# Substitutions in a nanobody directed at zebrafish WDR83

The target is WD repeat domain-containing protein 83 (wdr83) from Danio rerio.

Target sequence: MAFPQPRPQAPQLPQHLWRTVDCQQGAVRAVRFNADGNYLLTCGSDKSLKLWSVSRGTLLKTYSGHGYEVLDADGSYDNSQLCSCSSDKTVILWDVASGQVTRKLRGHAGKVNCVQFNEEATVMLSGSIDGTVRCWDTRSRRMEPIQILDESQDGISSLKVSEHELLTGSVDGRVRRYDLRMGQLQVDYIGSPITCVCFSRDGQCTLSSSLDSTVRLLDKSTGEMLGEYSGHVNKGYKLDCCLTDKDTHVLSCSEDGHVYYWDLVEGSLTLKLPVGKAVVQSLSFHPTEPRLLTSMEGRVQVWGAEPEDAAENES

Starting nanobody (VHH) binder, numbered sequentially like the target: QVQLVETGGGLVQPGGSLRLSCTASGFTFSTYAMNWVRQAPGKGLEWLSGISSGGSYTSYADSVKGRFTISRDNAKNTLYLQMNSLQPDDTAVYFCARSEWYGDSHLGYFDYWGQGTQVTVSS

In silico complex, binder last:
């Protein structure tokens, strides 16, 4: 006797627009959730960094101190500090509550494309078009980097830190993974300028996007290519990619005004989310919920898996 | 002040070769991507080639692929374009242009341009 099969559950993908924020920062070069996903950071071509409440969509604070465009930012795990990087060749450490610059770190010879705290917020890591990654001690009064990584043959476009590992993407077409405890280096050759790198949520895979309009998933331990995702447009911009909160789908920004979703395992296109008519420059996926941030020109949008409550829309 | 100065243009016969140079000053050359663009008489600007700041990535328009080679010497702050198999429709003013990011062939992303050098291909 056969029993009825349960119906498949609907995918929990953020495809419903919840909120639009006009940031008034010129072009928004990067958008980032904070560690708990309750706040978001916007990096402006007008030289400002702004902190917003995700749920309310309200501006909480503006951080001014960079001399040129802000290109990336990150928040510490405890929400006490921010770091940012800029075309002005500097990295800034900010006190969140006061809005004051704690340190303005110089040494990169060109624009700084990416920055992140380590998990404990004891170190900031920055990557520059000058081909170096620099490690900065957040607790020291020293203005010198504690380490400089110069293995790349061209600029650094993206970096991510997970536990003791640093993942970098370079214009030289290589993804590099450093074991920061042991000083070991693994290199994966992609062959086209890398625009974004990240780890899978389970830490077993790496994801990279590149200017050949292709996102690739690699097994971290063996270097084997597990997936290849295309159909989007990435030919001339430093566009973001990521994995969903549960590692079910791969996402990429696109120059055609969409965010693309592919099934991680099948590699098939699941959703082509229309964001607008311009380049979708940046995205950020919520750490634990199916919620997405996108930036396009000066606008940030928040996307959720379910439509907003109809009662709120009536008020 | 940022300066880009092209040299090496001139008159050449069809099938001939020229090597253009672009000398940069006023900025850290090794931290910028560089491009070659041309403008033929009575026509708009045509992007030809780009090279990454470290020189590890190059790209070409279909019209010049296989005939032109872009290169750079960061120690000498100089960008090059080797042009082979020149034909009359390669006649143009050739410009070098600076950009901040690789892979962008849209001319609106080039923040500084040289004055240009004339290349004339005729018998």
């Amino acid at each position: 006797m056969a029993f009825p099969q349960p119906r498949p559950q609907a995918p929990q993908l953020p495809q419903h627009l919840w909120r639009t924020v006009d940031c008034q920062q010129g072009a928004v070069r990067a958008v980032r959730f904070n560690a708990d996903g309750n706040y978001l950071l916007t990096c402006g071509s007008d030289k400002s960094l702004k902190l917003w409440s995700v749920s309310r969509g309200t501006l909480l604070k503006t951080y001014s101190g960079h001399g040129y465009e802000v290109l990336d930012a990150d928040g510490s795990y405890d929400n006490s500090q921010l770091c940012s990087c800029s075309s002005d060749k500097t990295v800034i450490l900010w006190d969140v509550a006061s809005g004051q610059v704690t340190r303005k770190l110089r040494g990169h010879a060109g624009k700084v494309n990416c920055v992140q705290f380590n998990e404990e917020a004891t170190v900031m890591l920055s990557g520059s078009i000058d081909g170096t990654v620099r490690c900065w001690d957040t607790r020291s009064r020293r203005m010198e980097p504690i380490q400089i990584l110069d293995e790349s043959q061209d600029g650094i476009s993206s970096l991510k830190v997970s536990e003791h590992e640093l993942l970098t993407g370079s214009v030289d077409g290589r993804v590099r993974r450093y074991d920061l405890r042991m000083g070991q280096l693994q290199v994966d050759y992609i062959g086209s300028p890398i625009t974004c790198v990240c780890f899978s949520r389970d830490g077993q895979c790496t994801l990279s996007s590149s200017l050949d309009s292709t996102v690739r998933l690699l097994d971290k331990s063996t270097g084997e290519m597990l997936g290849e995702y295309s159909g989007h447009v990435n030919k001339g911009y430093k566009l973001d990619c990521c994995l969903t909160d549960k590692d079910t789908h791969v996402l990429s920004c696109s120059e055609d005004g969409h965010v693309y979703y592919w099934d991680l395992v099948e590699g098939s296109l699941t959703l082509k989310l229309p964001v607008g008519k311009a380049v979708v420059q940046s995205l950020s996926f919520h750490p634990t919920e199916p919620r997405l941030l996108t930036s396009m020109e000066g606008r940030v949008q928040v996307w959720g898996a379910e439509p907003e409550d109809a009662a709120e829309n009536e008020s | 002040q940022v300066q880009l100065v092209e040299t090496g243009g001139g008159l050449v016969q069809p099938g001939g070769s020229l090597r253009l140079s672009c000398t940069a000053s006023g900025f850290t050359f090794s931290t910028y991507a560089m491009n070659w663009v041309r403008q033929a008489p009575g026509k708009g600007l045509e992007w030809l080639s780009g090279i990454s700041s470290g020189g590890s990535y190059t790209s070409y328009a279909d019209s010049v692929k296989g005939r032109f080679t872009i290169s750079r010497d960061n120690a000498k702050n100089t960008l090059y374009l080797q042009m082979n198999s020149l034909q009359p429709d390669d006649t143009a003013v050739y410009f070098c242009a600076r950009s901040e990011w690789y892979g962008d062939s849209h001319l609106g992303y080039f923040d500084y341009w040289g004055q240009g050098t004339q290349v004339t291909v005729s018998s």

All structures described here are computed models, and the binding outcomes drawn from them are predictions rather than measurements.

(1) Tyr102→Glu/Gly103→Trp/Leu107→Glu in the binder's CDR3 is expected to leave affinity about unchanged. All three positions go from little or no contact to packing: Glu102 meets target Ile129 and Val171 and hydrogen-bonds to Asn113, Trp103 covers a patch including target Val171 and Leu211, and Glu107 meets target Tyr237. However, the pose shifts, binder Tyr109 loses its hydrogen bond to Tyr237, and Glu102 lies near the like-charged target Asp154. Gains and costs may cancel. The starting design remains the template, the best design so far.

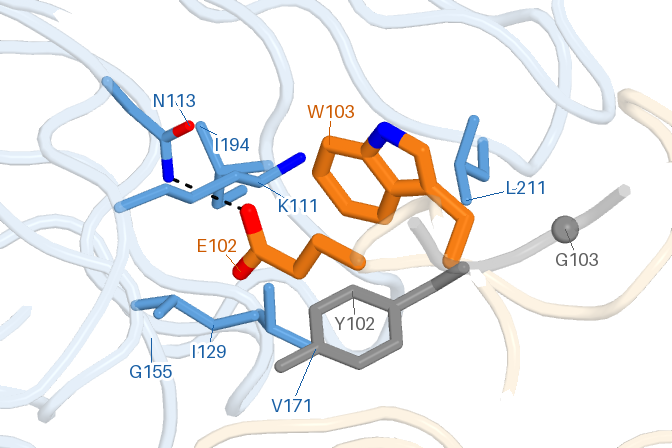
Tyr102→Glu/Gly103→Trp near target Asn113, Ile129, Val171 and Leu211, with the old binder overlaid on the new pose, old side chains gray, new ones orange and target residues blue. These views use one predicted model apiece and draw its polar contacts as dashes; a bond that most other predictions lack is treated as absent in the text.

(2) Predicted binding after Gly54→Arg in CDR2 is far weaker than the template's. Arginine keeps the glycine's backbone hydrogen bond to target Asp154, and adds packing on target Gln153 and a bond to the Asp130 backbone. Meanwhile binder Gly55 and Tyr109 lose their hydrogen bonds, binder Thr31 leaves target Ala109, and binder Asp104 approaches the like-charged target Glu255. These scattered disturbances may outweigh the local gains.

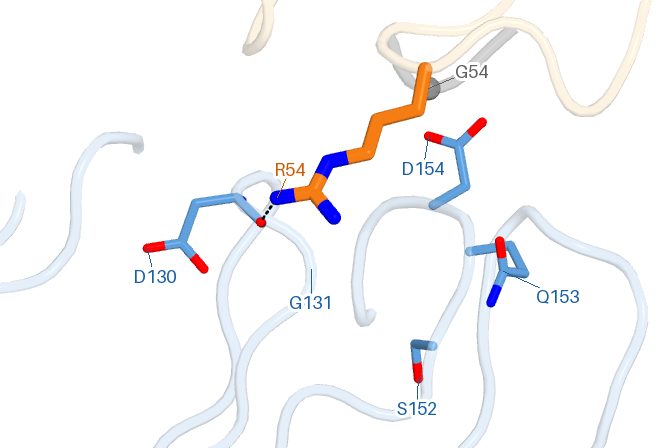
Gly54→Arg beside target Asp130, Gln153 and Asp154.

(3) Once Ser56→Thr is made in CDR2, the binder is predicted to grip slightly more tightly than the template does. Threonine preserves serine's hydrogen bonds to target Asp154 and its packing on Asp154 and Asp172, and also reaches target Gln153. The extra methyl group plausibly adds contact without sacrificing the hydroxyl. The substitution is carried forward.

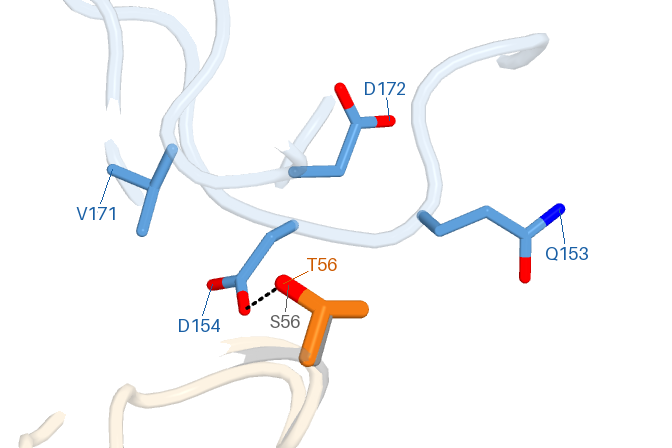
Ser56→Thr among target Gln153, Asp154 and Asp172.

(4) The expectation is that Ala33→Trp/Thr56→Ser/Trp101→Ile weakens binding. In CDR1, Trp33 reaches target Val171, which alanine does not, but Ser56 gives up target Gln153. Where Trp101 rests on target Ile129 and Val171, the smaller isoleucine only grazes Gly236, and binder Glu100 loses a salt bridge to target Lys111. The lost packing and charge pairing probably exceed the gain.

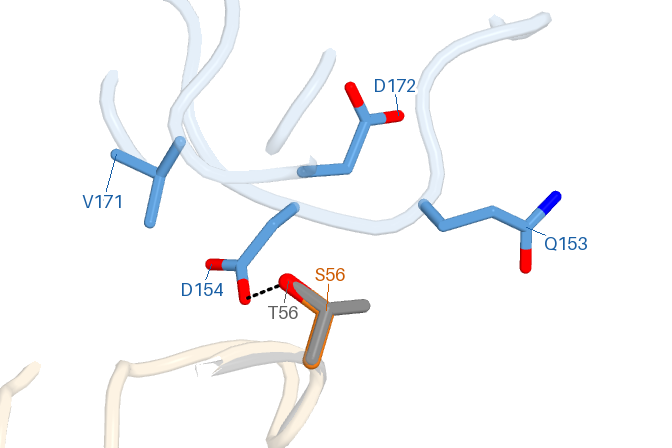
Thr56→Ser with target Gln153, Asp154 and Asp172.

(5) For Ala33→Trp/Tyr109→Thr, the prediction is no appreciable difference from the template. Trp33 again gains target Val171, whereas Thr109 in CDR3 loses both the hydrogen bond and the packing that tyrosine makes with target Tyr237. Binder Glu100 also loses its salt bridge, while binder Tyr57 gains target Leu211. The exchange appears roughly even, and neither substitution is kept.

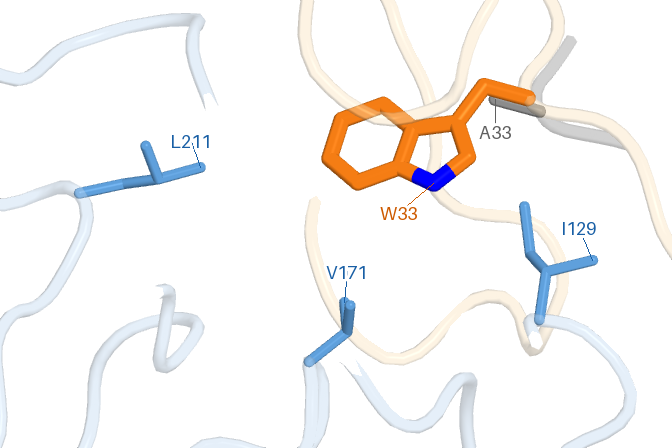
Ala33→Trp near target Ile129, Val171 and Leu211.

(6) Gly103→Trp/Ser105→Met/His106→Tyr in CDR3 is expected to lower affinity. Trp103 builds new packing across target Thr195, Leu211 and Gly236 to Lys238. Tyr106 lies against target Lys235 and Gly236, where histidine only brushes Tyr237, and position 105 stays out of contact. The cost may lie elsewhere, since binder Thr31, Glu100 and Tyr102 lose interactions with target Ile129, Lys111 and Val171, respectively. No single substitution can be blamed.

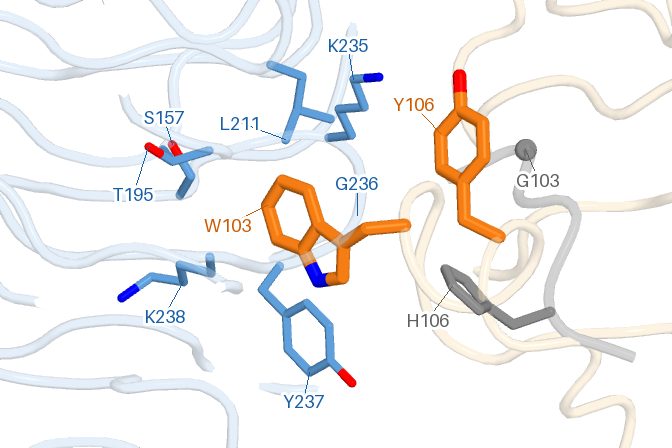
Gly103→Trp/His106→Tyr near target Leu211 and Lys235 to Lys238, with the old binder overlaid on the new pose.

(7) Modelled binding after Ala33→Trp/Thr56→Ser is slightly weaker. Trp33 gains target Val171 as binder Tyr102 loses it, and Ser56 again lacks the contact with target Gln153. This variant differs from that of round 4 only in retaining Trp101, so its milder decline suggests that Trp101→Ile carries a cost of its own in this background.

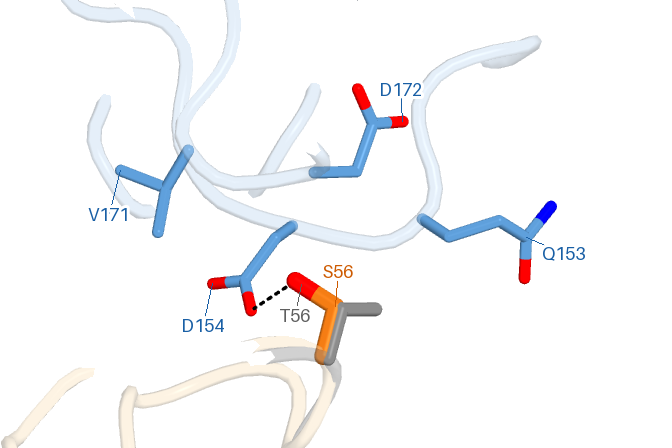
Thr56→Ser beside target Gln153, Asp154, Val171 and Asp172.

(8) With Gly103→Trp/Asp104→Glu, the binder is predicted to hold the target about as tightly as the template does. Trp103 finds target Pro193 and Leu211, but binder Tyr102 comes away from target Val171 and Leu211, so one aromatic residue seems to replace another. Glu104 firms up a marginal contact with target Gly236 while lying near the acidic Glu255. The template stands.

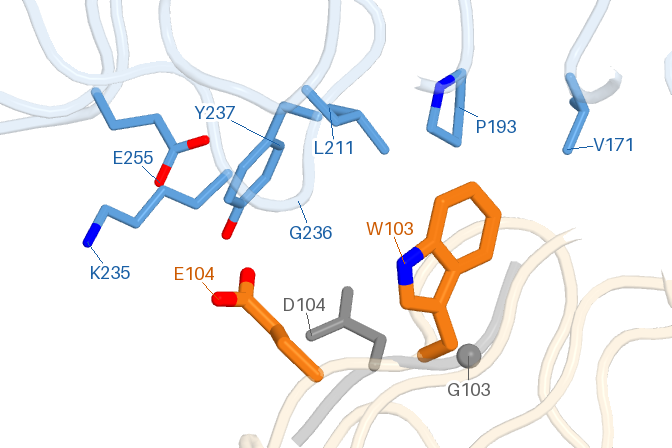
Gly103→Trp/Asp104→Glu near target Pro193, Leu211, Gly236 and Glu255.

(9) The models suggest that Ala33→Trp/Trp101→Asp/Tyr102→Glu/Gly103→Trp strengthens binding slightly. The pose shifts and the aromatic packing relocates. Positions 101 and 102 release target Val171, Trp33 takes it up, and Trp103 spreads over target Ser157, Val171, Thr195, Leu211, Tyr237 and Lys238. Glu102 packs against target Ile129 and replaces binder Glu100 as the salt-bridge partner of target Lys111, which Asp101 only skims. Binder Tyr109 loses its hydrogen bond. Removing bulky neighbours may let Trp103 settle, although the contributions are not separable. All four substitutions enter the template.

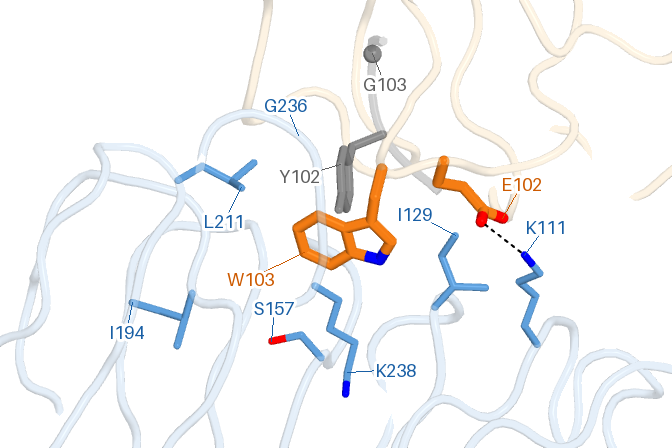
Tyr102→Glu/Gly103→Trp near target Lys111, Ile129, Ser157 and Leu211, with the old binder overlaid on the new pose.

(10) For Ser59→Tyr/Ser105→Met/His106→Tyr, the computed outcome is worse than the template's. Tyr59 in CDR2 makes only glancing contact and Met105 none that persists, while Tyr106 advances from a light touch to packing on target Lys235, Gly236 and Tyr237. Binder Glu102 loses its salt bridge to target Lys111. As in round 6, the Met105 and Tyr106 pair accompanies a broken bridge to this lysine, which may explain both declines.

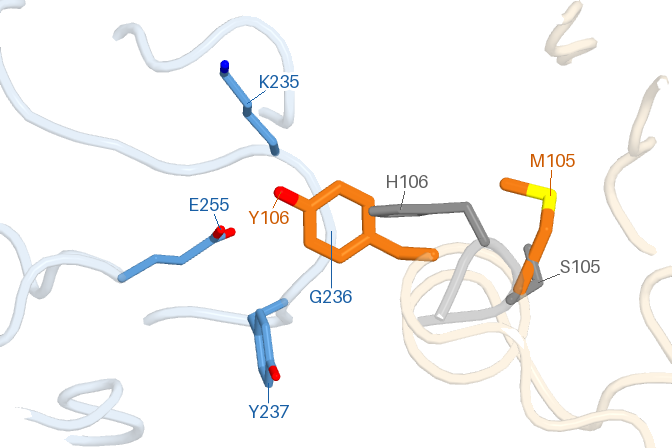
Ser105→Met/His106→Tyr beside target Lys235, Gly236 and Tyr237.

(11) Thr31→Glu/Leu107→Tyr is expected to lower affinity greatly. In CDR1, Thr31 fits against target Ala109, Gly110 and Asp130; glutamate loses Gly110, though it bonds to the Asp130 backbone. Position 107 remains peripheral. Binder Glu102 loses its salt bridge and binder Trp103 leaves target Tyr237. A longer, acidic side chain beside an aspartate is a plausible cause, but it is not tested alone.

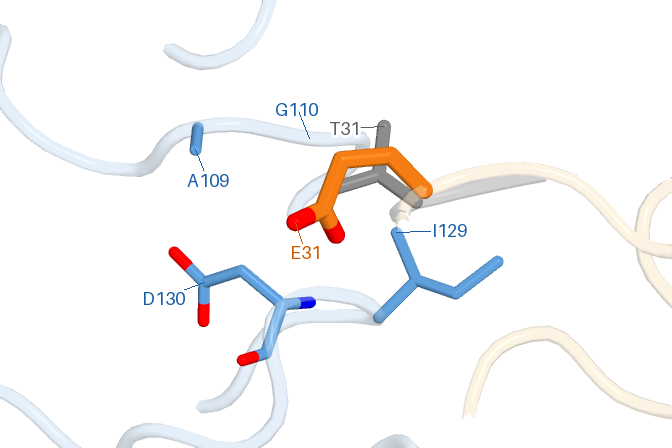
Thr31→Glu against target Ala109, Gly110 and Asp130.

(12) Predicted binding after His106→Glu is about the same. The residue trades a faint contact with target Gly236 for an equally faint one with Tyr237, consistent with a place at the rim of the interface. Binder Trp103 and Asp104 gain hydrogen bonds to that tyrosine without evident benefit, and the substitution is not retained.

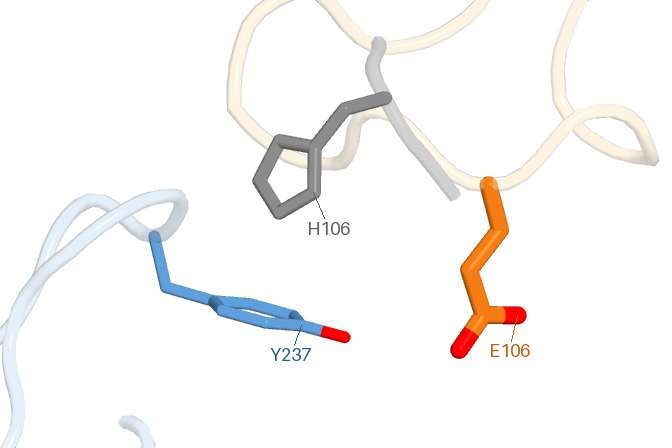
His106→Glu near target Tyr237, with the old binder overlaid on the new pose.

(13) Once Ser30→Arg/Ser59→Tyr/Asp104→Glu is made, the binder is predicted to grip more tightly than the template does. Asp104 merely brushes target Gly236 and Tyr237, whereas Glu104 forms a salt bridge with target Arg29, bonds backbone to backbone with Gly236 and packs on Tyr237. Its extra methylene probably supplies the reach. Arg30 in CDR1 hardly meets the target and Tyr59 makes no stable contact, so the contacts point to Glu104 without isolating it. All three are carried forward.

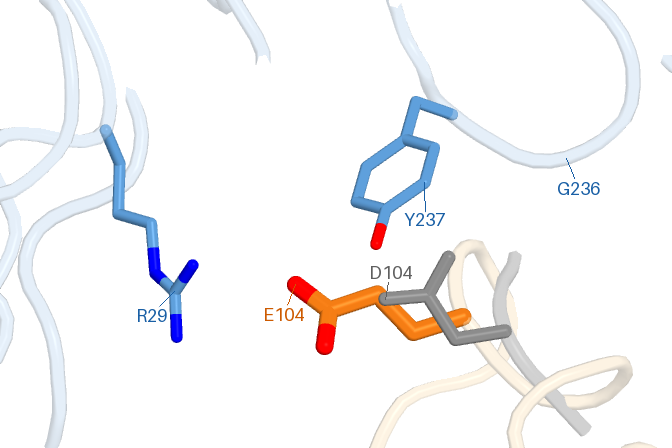
Asp104→Glu with target Arg29, Gly236 and Tyr237.

(14) The expectation is that Ser105→Leu leaves binding essentially unchanged. Unlike serine, leucine packs against target Gly236 and shares a backbone hydrogen bond with it. Binder Trp103, however, loses target Thr195, and binder Asp101 nears the like-charged target Glu69, which may offset the gain. The template keeps serine.

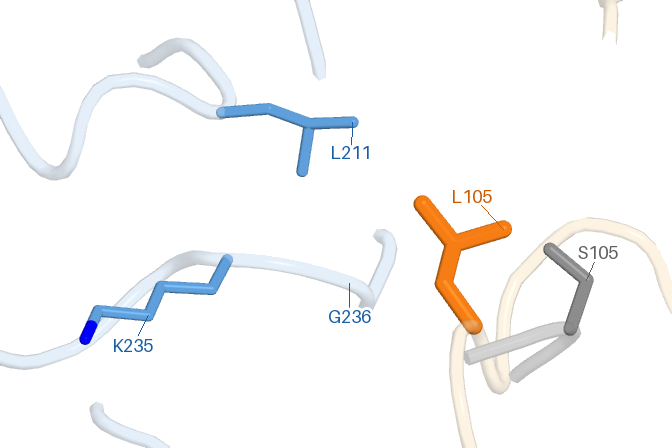
Ser105→Leu near target Leu211, Lys235 and Gly236.

(15) For Ser105→Met, the prediction is no real difference. Methionine adds packing on target Gly236 and binder Asp101 gains a salt bridge to target Lys111, while binder Glu100 loses its backbone bond to that lysine. The substitution is not kept. Its neutrality here shifts suspicion for rounds 6 and 10 toward Tyr106, although the templates differ.

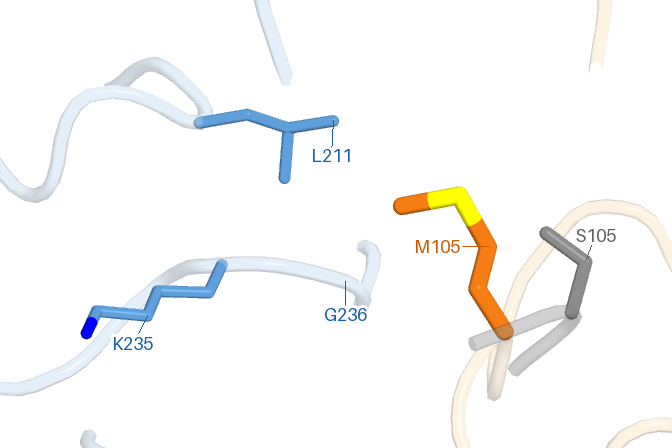
Ser105→Met near target Leu211, Lys235 and Gly236.

(16) Ser99→Leu/Glu100→Pro/His106→Phe in CDR3 is expected to raise affinity slightly. Direct contacts do not explain this: position 99 stays clear of the target, proline cannot donate a backbone hydrogen bond and the one to target Lys111 is lost, and Phe106 drops histidine's packing on target Gly236 and Tyr237. Binder Asp101 does gain a salt bridge to Lys111, perhaps because proline restrains the loop. All three join the template.

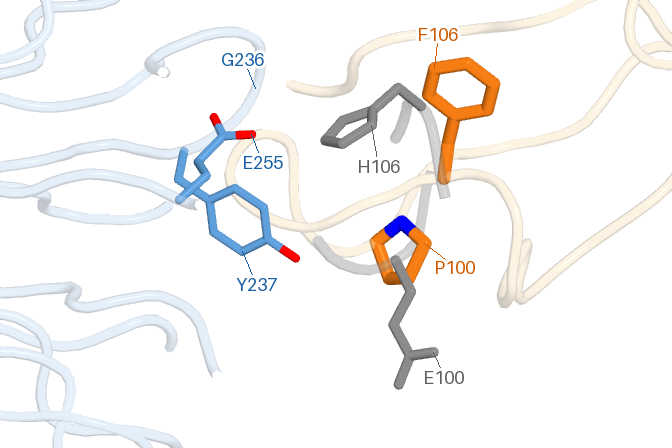
Glu100→Pro/His106→Phe with target Gly236, Tyr237 and Glu255.

(17) Computed binding after Trp33→Ile/Gly55→Tyr/Tyr57→Val/Trp103→Ile is far weaker. The binder cannot be placed reliably, so its new contacts are unknown. In the template, the three aromatic residues together cover target Val171, Pro193 and Leu211, and Gly55 bonds through its backbone to target Asp154. Shrinking the aromatics while crowding the CDR2 turn plausibly undermines both regions, though individual blame is impossible.

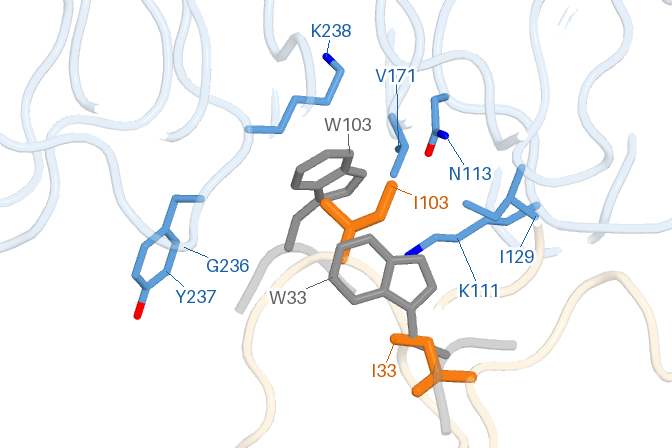
Trp33→Ile/Trp103→Ile with target Ile129, Val171, Tyr237 and Lys238.

(18) With Glu104→Ala/Ser105→Met/Leu107→Ser/Tyr109→Ser, the binder is predicted to hold slightly more tightly than the template does. Ala104 gives up the salt bridge to target Arg29, but Met105, replacing a marginal serine, packs on target Leu211 and Gly236 and bonds to the Gly236 backbone. Binder Phe106 also reaches Gly236, while positions 107 and 109 remain unengaged. Since Ser105→Met alone is neutral in round 15, any benefit from it seems to depend on its neighbours. All four are carried forward.

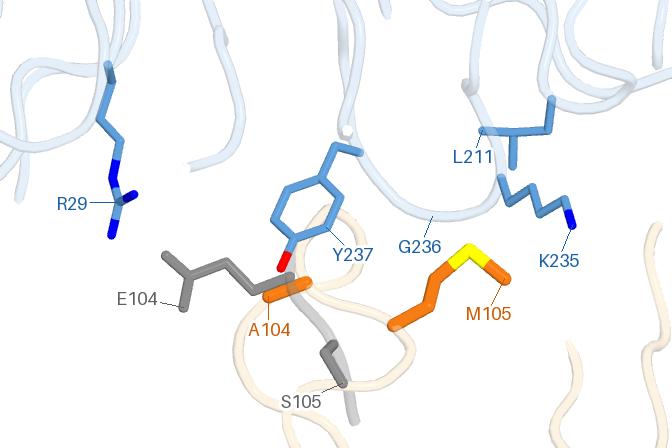
Glu104→Ala/Ser105→Met near target Arg29, Leu211 and Gly236.

(19) The models suggest that Gly54→Lys leaves binding about unchanged, and the template keeps glycine. Like arginine in round 2, lysine retains the backbone bond to target Asp154, reaches target Asp130 and Gln153, and costs binder Gly55 its hydrogen bond. That shared loss therefore cannot by itself explain arginine's large penalty, which may reflect its bulkier tip or the earlier template.

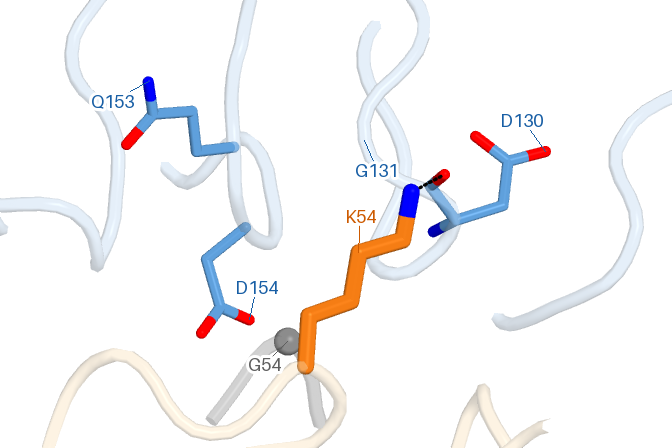
Gly54→Lys beside target Asp130, Gln153 and Asp154.

The best design overall is that of round 18, which has a confidently modelled interface and is predicted to bind far better than the starting nanobody.

Final sequence: QVQLVETGGGLVQPGGSLRLSCTASGFTFRTYWMNWVRQAPGKGLEWLSGISSGGTYTYYADSVKGRFTISRDNAKNTLYLQMNSLQPDDTAVYFCARLPDEWAMFSGSFDYWGQGTQVTVSS

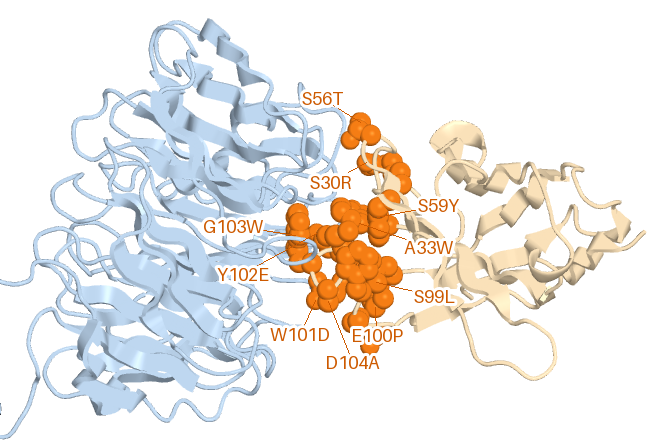
The whole final complex, with the target pale blue, the binder pale orange and side chains that differ from the start as orange spheres.

The predictions favour a binder whose CDR2, from Ser52 to Thr56, surrounds target Asp154 with hydroxyl and backbone hydrogen bonds, threonine being slightly preferred to serine at position 56. They also favour large aromatic side chains over target Val171, Pro193 and Leu211, supplied by binder Trp33, Tyr57 and, most extensively, Trp103. Tryptophan at 103 enters with an improvement only alongside Trp33 and acidic residues at 101 and 102, which ultimately both pair with target Lys111. A compact Thr31 suits the target surface at Ala109, Gly110 and Asp130. Near target Gly236, the binder can use either Glu104, bridging to target Arg29, or Met105 with smaller residues at 104, 107 and 109.

The predictions disfavour arginine at binder position 54, at least in the starting design, and isoleucine in place of Trp101. Less certainly, because they arrive with other substitutions, they disfavour glutamate at 31, tyrosine at 106, and shrinking the aromatic residues while enlarging Gly55. Added contacts alone often bring no predicted gain, and they fare best when the hydrogen bonds to target Asp154, the packing around Val171 and a salt bridge to Lys111 all survive.